# Fitting an antibody to a LytTR family regulator

How can an antibody grip a surface where aromatic rings lie among charged and polar groups? It must cover the rings while replacing the hydrogen bonds that their neighbours make with water. That is the problem posed by the strands and loops of this site on a LytTR family transcriptional regulator from Bacteroidota.

None of these binders was made or assayed; all structures and binding effects are predictions.

Target sequence: MLIPASTSSASDASDSVLQLYFRGSRQHVFQASDLVCLQGDGNYTWLHWRNRPSIIMPKTLKQLAGMLPADGFVRVHRNSIVNCEYIERVERLKTGLGAIHLLNGTVVPVSRRRWEVISELLCNA

Starting antibody Fv: VH: QVQLQQSGPRLVRPSQTLSLTCAISGDSISGTGSVWSWIRQSPSRGLEWLGRTYYYSGWENDYAVSVKSRITVNPDTSRNQFTLQLNSVTPEDTALYYCARAIGGTVYEAFAYWGQGTLVTVSS VL: QSALTQPASVSGSPGQSITISCTGTSSGAVSLNHVTWYQQHPDKAPKVLLYYPSKRPSGVSSRFSGSKSGNTASLTISGLQAEDQADYHCSSLTIDSSWVFGGGTKLTVL

Predicted structure:
């Protein structure tokens, strides 16, 4: 199941900011276009960026997905959301599972259930 | 190749400020994705990350909770170096201090480049 | 009180496989998905062995491998050799975006 983007302005996804609260509940502002992927880890989620240190949030992937821009982010696994801008290639495995290779070298699994939707959104590579 | 060269005093008196410098060669301190950290090592506490500086829409700092009230890490772009200042030191701050650079890239944060280490003794 | 707990020492004979554990404590609130392992010989700075559980930098032997199960990350050294005698450290991020290290494990090759 795809997670809807969090912003109300879909046309400005490339200029969208992401406001997060961490480190003593301070607000931090990021460019959503710098966010490469999100990976769930129990009750925590890793945010991996192209140009800054990773952040661990004490929030579920579902909670964070609601804060993402309307376009540009696709949930590819129960534990993973990727930014389409950072997809290098998509690999289809014999079992119907897939793998997405990101520009930063990360390989993210794609669940069987999500493959068809992802193929339509990303064009088969 | 990135190289980190440390300098600073080896003996500091209690209540004074410990100041160390890490000079960077082979890359710019403001290079994309570069993260510059101070790490110390003592027999009683092992390796201990103290803090970092990095450039993301401006210079940012993160500090370990244990030293946050006493630490400052400053970049110096004109000299291509960064510094550690640790205020109000006690003998418990005696350690081998390293500067380190994390591996570039967005998802892999490992300290691949280390300075030579500076053993700092805090004693009267 | 450390957020990551390692055994103080392990030992093995040449040719054997050994495993070093790194366990997150509940008080530390650490994530083990991105554990990094370091090797440190006497009087040297630590050297990266593995990151992102099992990714090896160029020049690191395939005898070193990593895994994670539950709240424990593991470093396995197969085909133990004399030069593997060193201290081994694990590290990860806490939820407040600080790096933490385990207490270190001294490996003795018998």
């Amino acid at each position: 199941m795809l997670i809807p983007a969090s912003t109300s302005s879909a046309s400005d996804a490339s200029d969208s900011v992401l406001q997060l609260y961490f480190r003593g509940s301070r607000q931090h502002v990021f460019q959503a276009s710098d966010l490469v992927c999100l990976q769930g880890d129990g009750n925590y989620t890793w945010l991996h960026w192209r140009n800054r240190p990773s952040i661990i949030m004490p929030k579920t992937l579902k909670q964070l997905a609601g804060m993402l821009p309307a376009d540009g982010f696709v949930r590819v696994h129960r534990n993973s959301i990727v930014n389409c801008e950072y997809i290098e290639r998509v690999e289809r495995l014999k079992t119907g599972l897939g793998a997405i290779h990101l520009l930063n070298g990360t390989v993210v699994p794609v669940s069987r259930r999500r493959w068809e939707v992802i193929s339509e959104l990303l064009c088969n590579a | 190749q990135v190289q980190l060269q440390q300098s600073g005093p080896r003996l500091v008196r209690p209540s004074q400020t410990l100041s160390l410098t890490c000079a960077i060669s082979g890359d710019s301190i403001s290079g994309t994705g570069s993260v510059w950290s101070w790490i110390r090592q003592s027999p009683s506490r092992g390796l201990e990350w103290l803090g970092r500086t990095y450039y993301y829409s401006g210079w940012e700092n993160d500090y370990a909770v244990s030293v946050k009230s006493r630490i400052t890490v400053n970049p110096d772009t004109s000299r291509n170096q960064f510094t550690l200042q640790l205020n109000s030191v006690t003998p418990e701050d005696t350690a081998l201090y390293y500067c380190a650079r994390a591996i570039g890239g967005t998802v892999y944060e490992a300290f691949a480049y280390w300075g030579q280490g500076t053993l700092v003794t805090v004693s009267s | 009180q450390s957020a990551l707990t390692q055994p103080a020492s392990v030992s093995g004979s040449p040719g054997q496989s050994i495993t070093i554990s790194c366990t997150g404590t509940s008080s530390g609130a650490v994530s083990l998905n991105h554990v990094t392992w370091y090797q440190q010989h006497p009087d040297k700075a630590p050297k990266v062995l593995l990151y992102y559980p099992s990714k090896r930098p160029s020049g690191v032997s395939s005898r070193f491998s990593g895994s994670k199960s539950g709240n424990t990350a593991s470093l396995t050294i197969s085909g133990l050799q004399a030069e593997d005698q060193a201290d081994y450290h694990c590290s990860s991020l806490t939820i407040d975006s600080s790096w933490v290290f385990g207490g270190g494990t001294k490996l003795t090759v018998l």

Numbering runs sequentially along each chain and follows no antibody scheme. Each mutant is built on, and compared with, the best design so far, called the template.

## Heavy Tyr56 to Glu, light Leu32 to Lys and light His34 to Thr

Heavy Tyr56 lies against target Phe30, Asn51 and Arg52 and hydrogen-bonds to target Asp34 and the Gln31 backbone. Light Leu32 grazes target Asp41, and light His34 contacts target Trp46 and His48. Is this mutant predicted to bind at least as well as the template?

No, it falls far short and is dropped. No reliable bound structure emerges. Glutamate near target Asp34 may be repelled, but the substitutions cannot be judged separately.

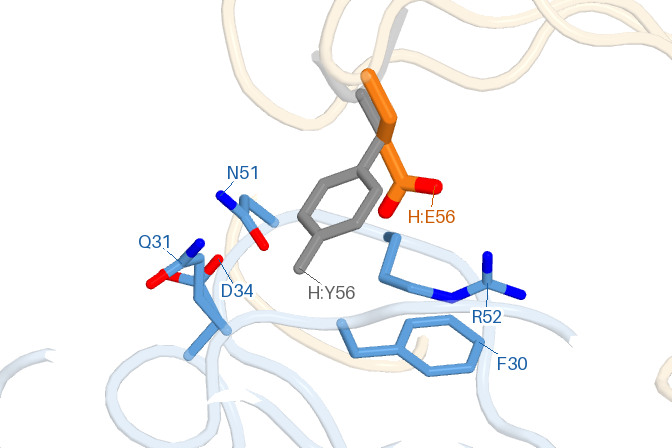
Heavy Tyr56 to Glu is overlaid on the template's pose, with the old side chain gray, the new one orange, and target residues, including Phe30 and Asp34, blue. Here and below, any dashes link polar atoms that lie close in one sampled model; some don't hold up in repeat predictions, and the text doesn't count them.

## Heavy Tyr54 to Trp

In CDR-H2, heavy Tyr54 rests on target Arg52 and Pro53 and hydrogen-bonds to that arginine. What does tryptophan do to predicted binding?

Nothing notable, and the template stays. The hydrogen bond goes but the packing remains, suggesting that an aromatic face matters more here than the hydroxyl.

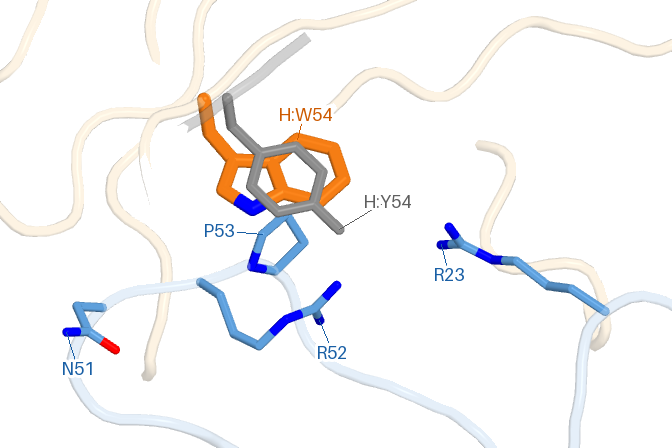
Heavy Tyr54 to Trp appears with target Arg23, Asn51, Arg52 and Pro53.

## Light Asn33 to Ser

Light Asn33, in CDR-L1, touches and hydrogen-bonds to target Asp41. What verdict would you give serine?

Favourable: predicted binding goes up, and this mutant becomes the template. Serine keeps the target Asp41 contacts and adds a hydrogen bond to target Trp46. Light His34 also bonds to that tryptophan, and light Tyr52 settles against target Gln39. The shorter side chain probably lets this polar cluster fit more closely.

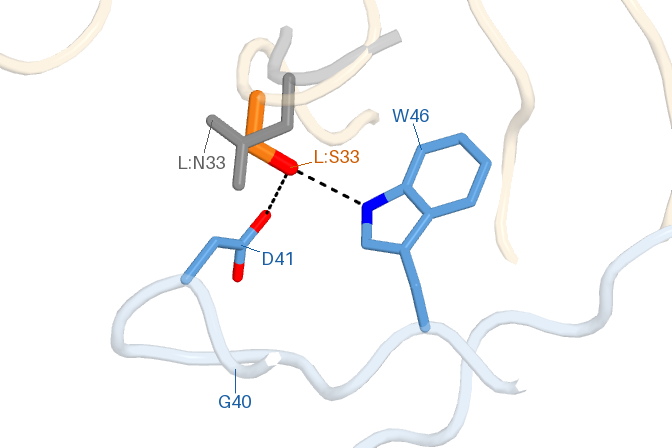
Light Asn33 to Ser appears with target Gly40, Asp41 and Trp46.

## Heavy Thr106 to Phe, heavy Glu109 to His and light His34 to Thr

In CDR-H3, heavy Thr106 touches target Trp49 and Arg50 and hydrogen-bonds to target Asn104, while heavy Glu109 bonds to target Ser54. Light His34 bonds to target Gln39, Trp46 and His48. Are these substitutions likely to reinforce the interaction?

No, they are predicted to undermine it severely, so the template stands. The mutant cannot be placed with confidence. Disturbing several polar contacts at once is a plausible cause.

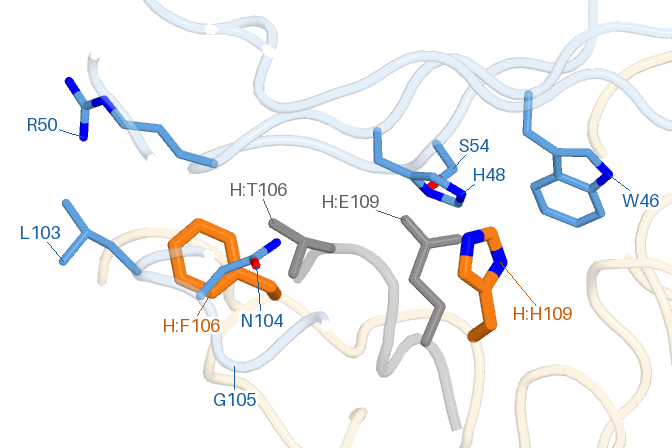
Heavy Thr106 to Phe and Glu109 to His are overlaid on the template's pose near target Arg50, Ser54 and Asn104.

## Heavy Tyr56 to His

In this template, CDR-H2's heavy Tyr56 covers target Phe30, Asn51 and Arg52 and hydrogen-bonds to target Asp34. How would you characterise the effect of histidine?

Neutral: modelled binding is essentially unaltered, and tyrosine stays. Histidine retains the contacts with target Asp34 and Arg52. New backbone hydrogen bonds from heavy Gly105 to target Arg52 and Asn104 may offset the lost packing.

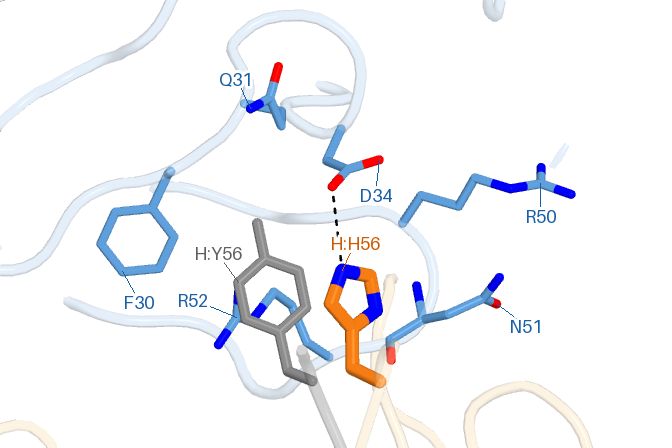
Heavy Tyr56 to His appears with target Phe30, Asp34, Asn51 and Arg52.

## Heavy Tyr54 to Arg, light Ala29 to Leu and light Ser31 to Lys

Heavy Tyr54 contacts target Arg52 and Pro53. In CDR-L1, light Ala29 skims target Tyr44, and light Ser31 hydrogen-bonds to target Asp41 and Trp46. Does this mutant clear the bar set by the template?

No, predicted binding is far weaker, and it is discarded. Without a dependable model of the complex, the cause is uncertain: arginine may repel target Arg52, or lysine may crowd the space that serine fills.

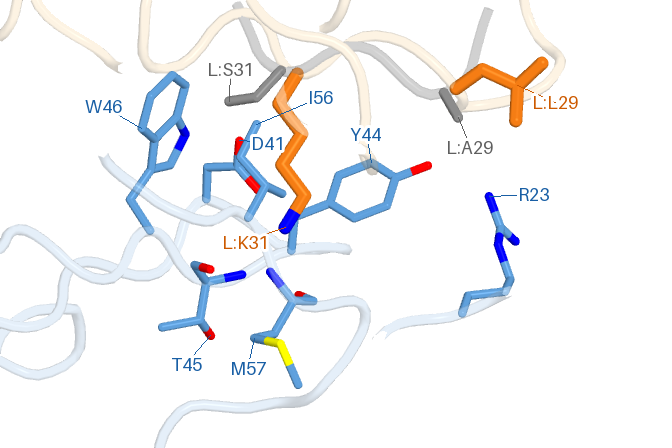
Light Ser31 to Lys and Ala29 to Leu are overlaid on the template's pose near target Asp41, Tyr44 and Trp46.

## Heavy Gly33 to Asp

Heavy Gly33, in CDR-H1, only brushes target Arg50 and Asn51. What does aspartate do to binding?

Computed binding holds steady, and glycine is kept. Aspartate makes the same glancing contacts, with no salt bridge. A nearby opposite charge apparently offers little unless the groups actually pair.

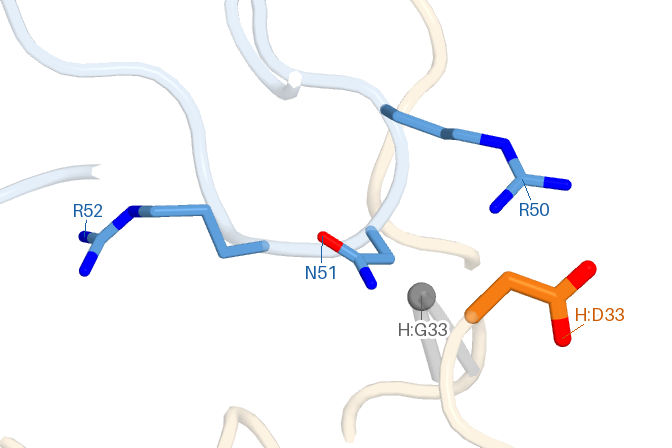
Heavy Gly33 to Asp appears with target Arg50, Asn51 and Arg52.

## Light His34 to Asn

Light His34, in CDR-L1, leans on target Trp46 and hydrogen-bonds to it and to target Gln39 and His48. What is your verdict on asparagine?

Neutral: predicted binding is flat, and histidine remains. Asparagine keeps the bond to target Gln39 and the packing against target Trp46, so the other hydrogen bonds seem dispensable.

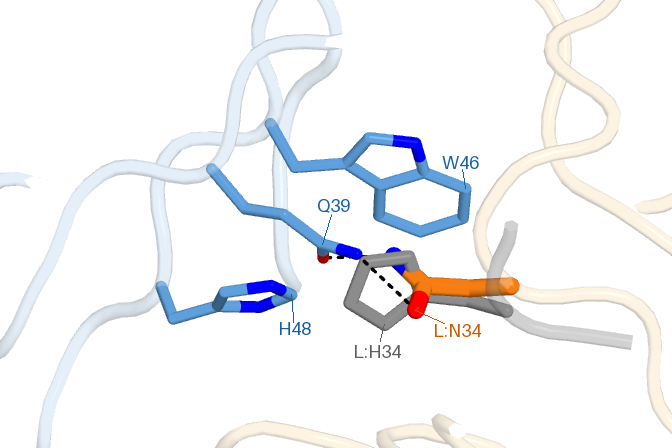
Light His34 to Asn appears with target Gln39, Trp46 and His48.

## Heavy Tyr56 to Asn

Heavy Tyr56 spreads its ring across target Phe30, Asn51 and Arg52 while bonding to target Asp34. Is a small amide likely to reinforce the interaction?

No, binding is expected to stay much as it is, and the template is unchanged. Asparagine touches and hydrogen-bonds to target Asn51 alone, while contacts around target Arg23 shift. The ring therefore appears inessential.

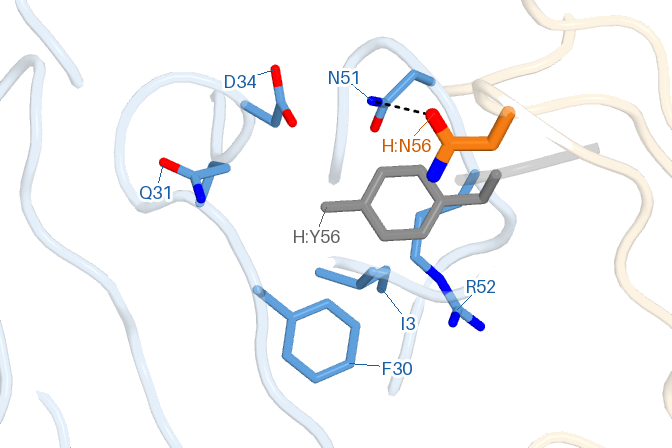
Heavy Tyr56 to Asn appears with target Phe30, Asp34, Asn51 and Arg52.

## Heavy Tyr55 to His

Heavy Tyr55, in CDR-H2, scarcely reaches target Asn51. How would you describe the effect of histidine?

Predicted binding is about the same, so tyrosine is retained. Histidine's contact is equally faint, probably leaving little to gain or lose.

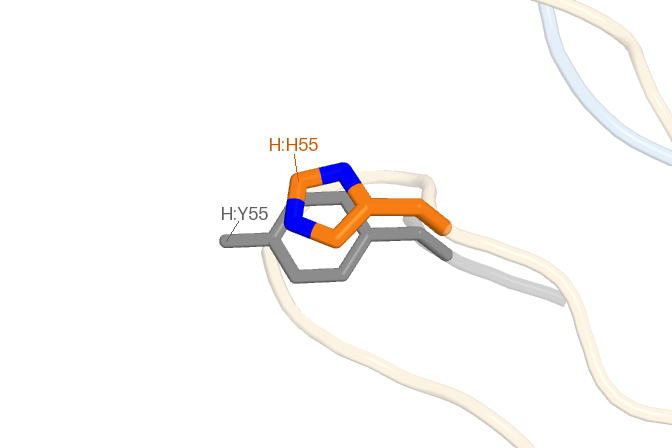
Heavy Tyr55 to His is shown with no target residue close enough to draw.

## Heavy Glu109 to Gly

Heavy Glu109 sits against target Pro53 and Ser54, hydrogen-bonding to the serine's backbone and side chain. Can the glycine mutant at least match the template?

No, it is predicted to bind far worse and is rejected. It yields no trustworthy bound arrangement. Removing the side chain probably costs a polar anchor and may also loosen CDR-H3.

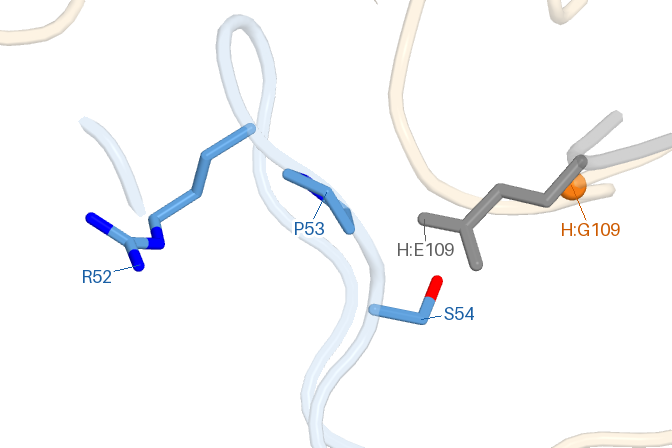
Heavy Glu109 to Gly appears with target Arg52, Pro53 and Ser54.

## Heavy Thr32 to Ser

Heavy Thr32, in CDR-H1, rests against target Asn51. What does trimming its methyl group do to binding?

Nothing notable is predicted, and threonine stays. Serine only grazes target Arg50 and Asn51, suggesting that the original packing contributes little.

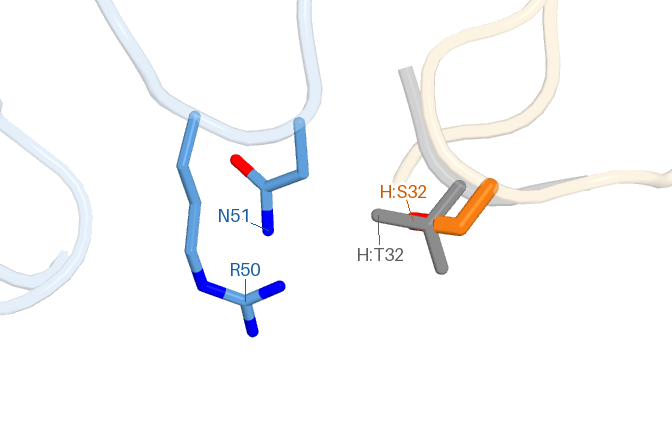
Heavy Thr32 to Ser appears with target Arg50 and Asn51.

## Light Ser97 to Gln

Light Ser97, in CDR-L3, makes no consistent contact with the target. What verdict does glutamine earn?

Favourable: predicted binding rises, making this mutant the template. Glutamine reaches target Phe22, Arg23 and Ile55 and hydrogen-bonds to the backbone of target Ile56. Its length probably bridges a gap that serine cannot, outweighing some packing lost elsewhere.

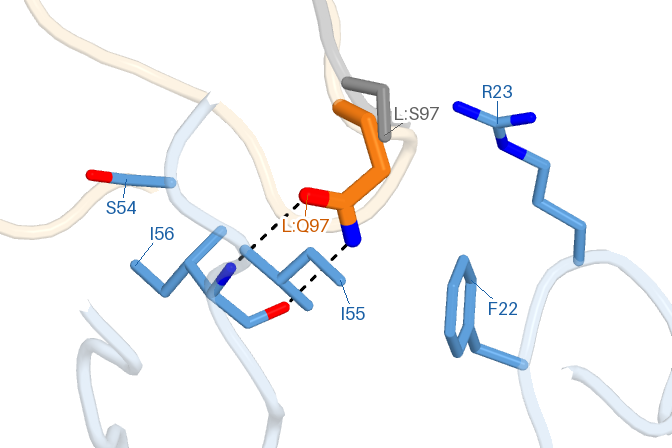
Light Ser97 to Gln appears with target Phe22, Arg23, Ile55 and Ile56.

## Heavy Ala102 to Ile, heavy Gly104 to Ala and light Ile95 to Val

In CDR-H3, heavy Ala102 has no lasting target contact and heavy Gly104 brushes target Arg52. Light Ile95, in CDR-L3, lies against target Tyr44. Is this combination likely to reinforce the interaction?

Yes, predicted binding improves, and all three substitutions are kept. Light Val95 touches target Pro58 as well as Tyr44, heavy Ala104 grazes target Arg52 and Pro53, and heavy Ile102 still makes no regular contact. Better hydrophobic fit or a steadier CDR-H3 could contribute, but these modest contact changes do not reveal which substitution matters.

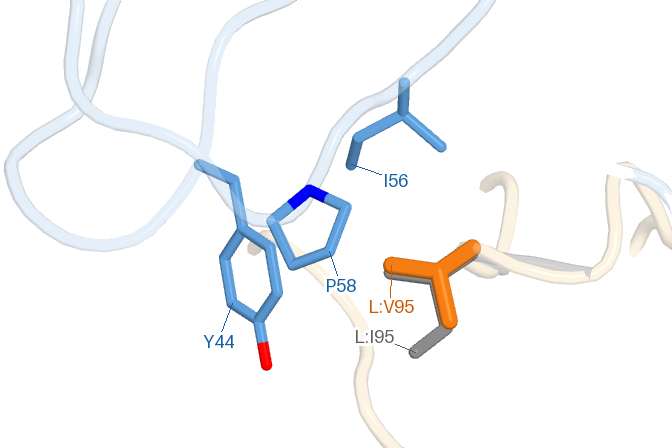
Light Ile95 to Val appears with target Tyr44, Ile56 and Pro58.

## The resulting design

The best design overall combines light Asn33 to Ser, Ile95 to Val and Ser97 to Gln with heavy Ala102 to Ile and Gly104 to Ala. It is predicted to bind far better than the starting antibody, through a confidently modelled interface.

Final sequence: VH: QVQLQQSGPRLVRPSQTLSLTCAISGDSISGTGSVWSWIRQSPSRGLEWLGRTYYYSGWENDYAVSVKSRITVNPDTSRNQFTLQLNSVTPEDTALYYCARIIAGTVYEAFAYWGQGTLVTVSS VL: QSALTQPASVSGSPGQSITISCTGTSSGAVSLSHVTWYQQHPDKAPKVLLYYPSKRPSGVSSRFSGSKSGNTASLTISGLQAEDQADYHCSSLTVDQSWVFGGGTKLTVL

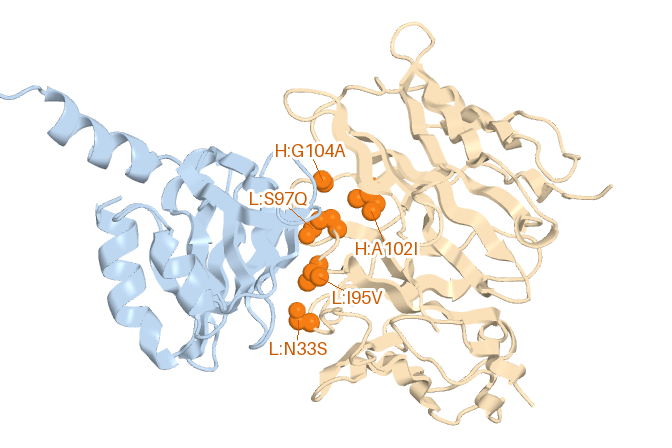
The whole final complex shows the target in pale blue, the binder in pale orange, and side chains that differ from the start as orange spheres.

## What does this target want from a binder?

On the heavy chain, the predictions favour Glu109 as a hydrogen-bonding anchor on target Ser54, and an aromatic ring at position 54 against target Arg52 and Pro53. Heavy position 56 accepts tyrosine, histidine or asparagine, while the substitutions tried at heavy 32, 33 and 55 make little difference.

On the light chain, they favour small polar serines at 31 and 33 beside target Asp41 and Trp46, with histidine or asparagine at 34 bonding to target Gln39. Light 97 benefits from glutamine's reach to the target Ile56 backbone, and an aliphatic side chain at light 95 suits target Tyr44. Light Val95, heavy Ile102 and heavy Ala104 are supported only as a set.

The clearest thing to avoid is stripping heavy Glu109 of its side chain. New charges at heavy 54, heavy 56, light 31 or light 32, a bulky ring at heavy 106, and threonine at light 34 also warrant caution, although their poor predictions come only from combined substitutions.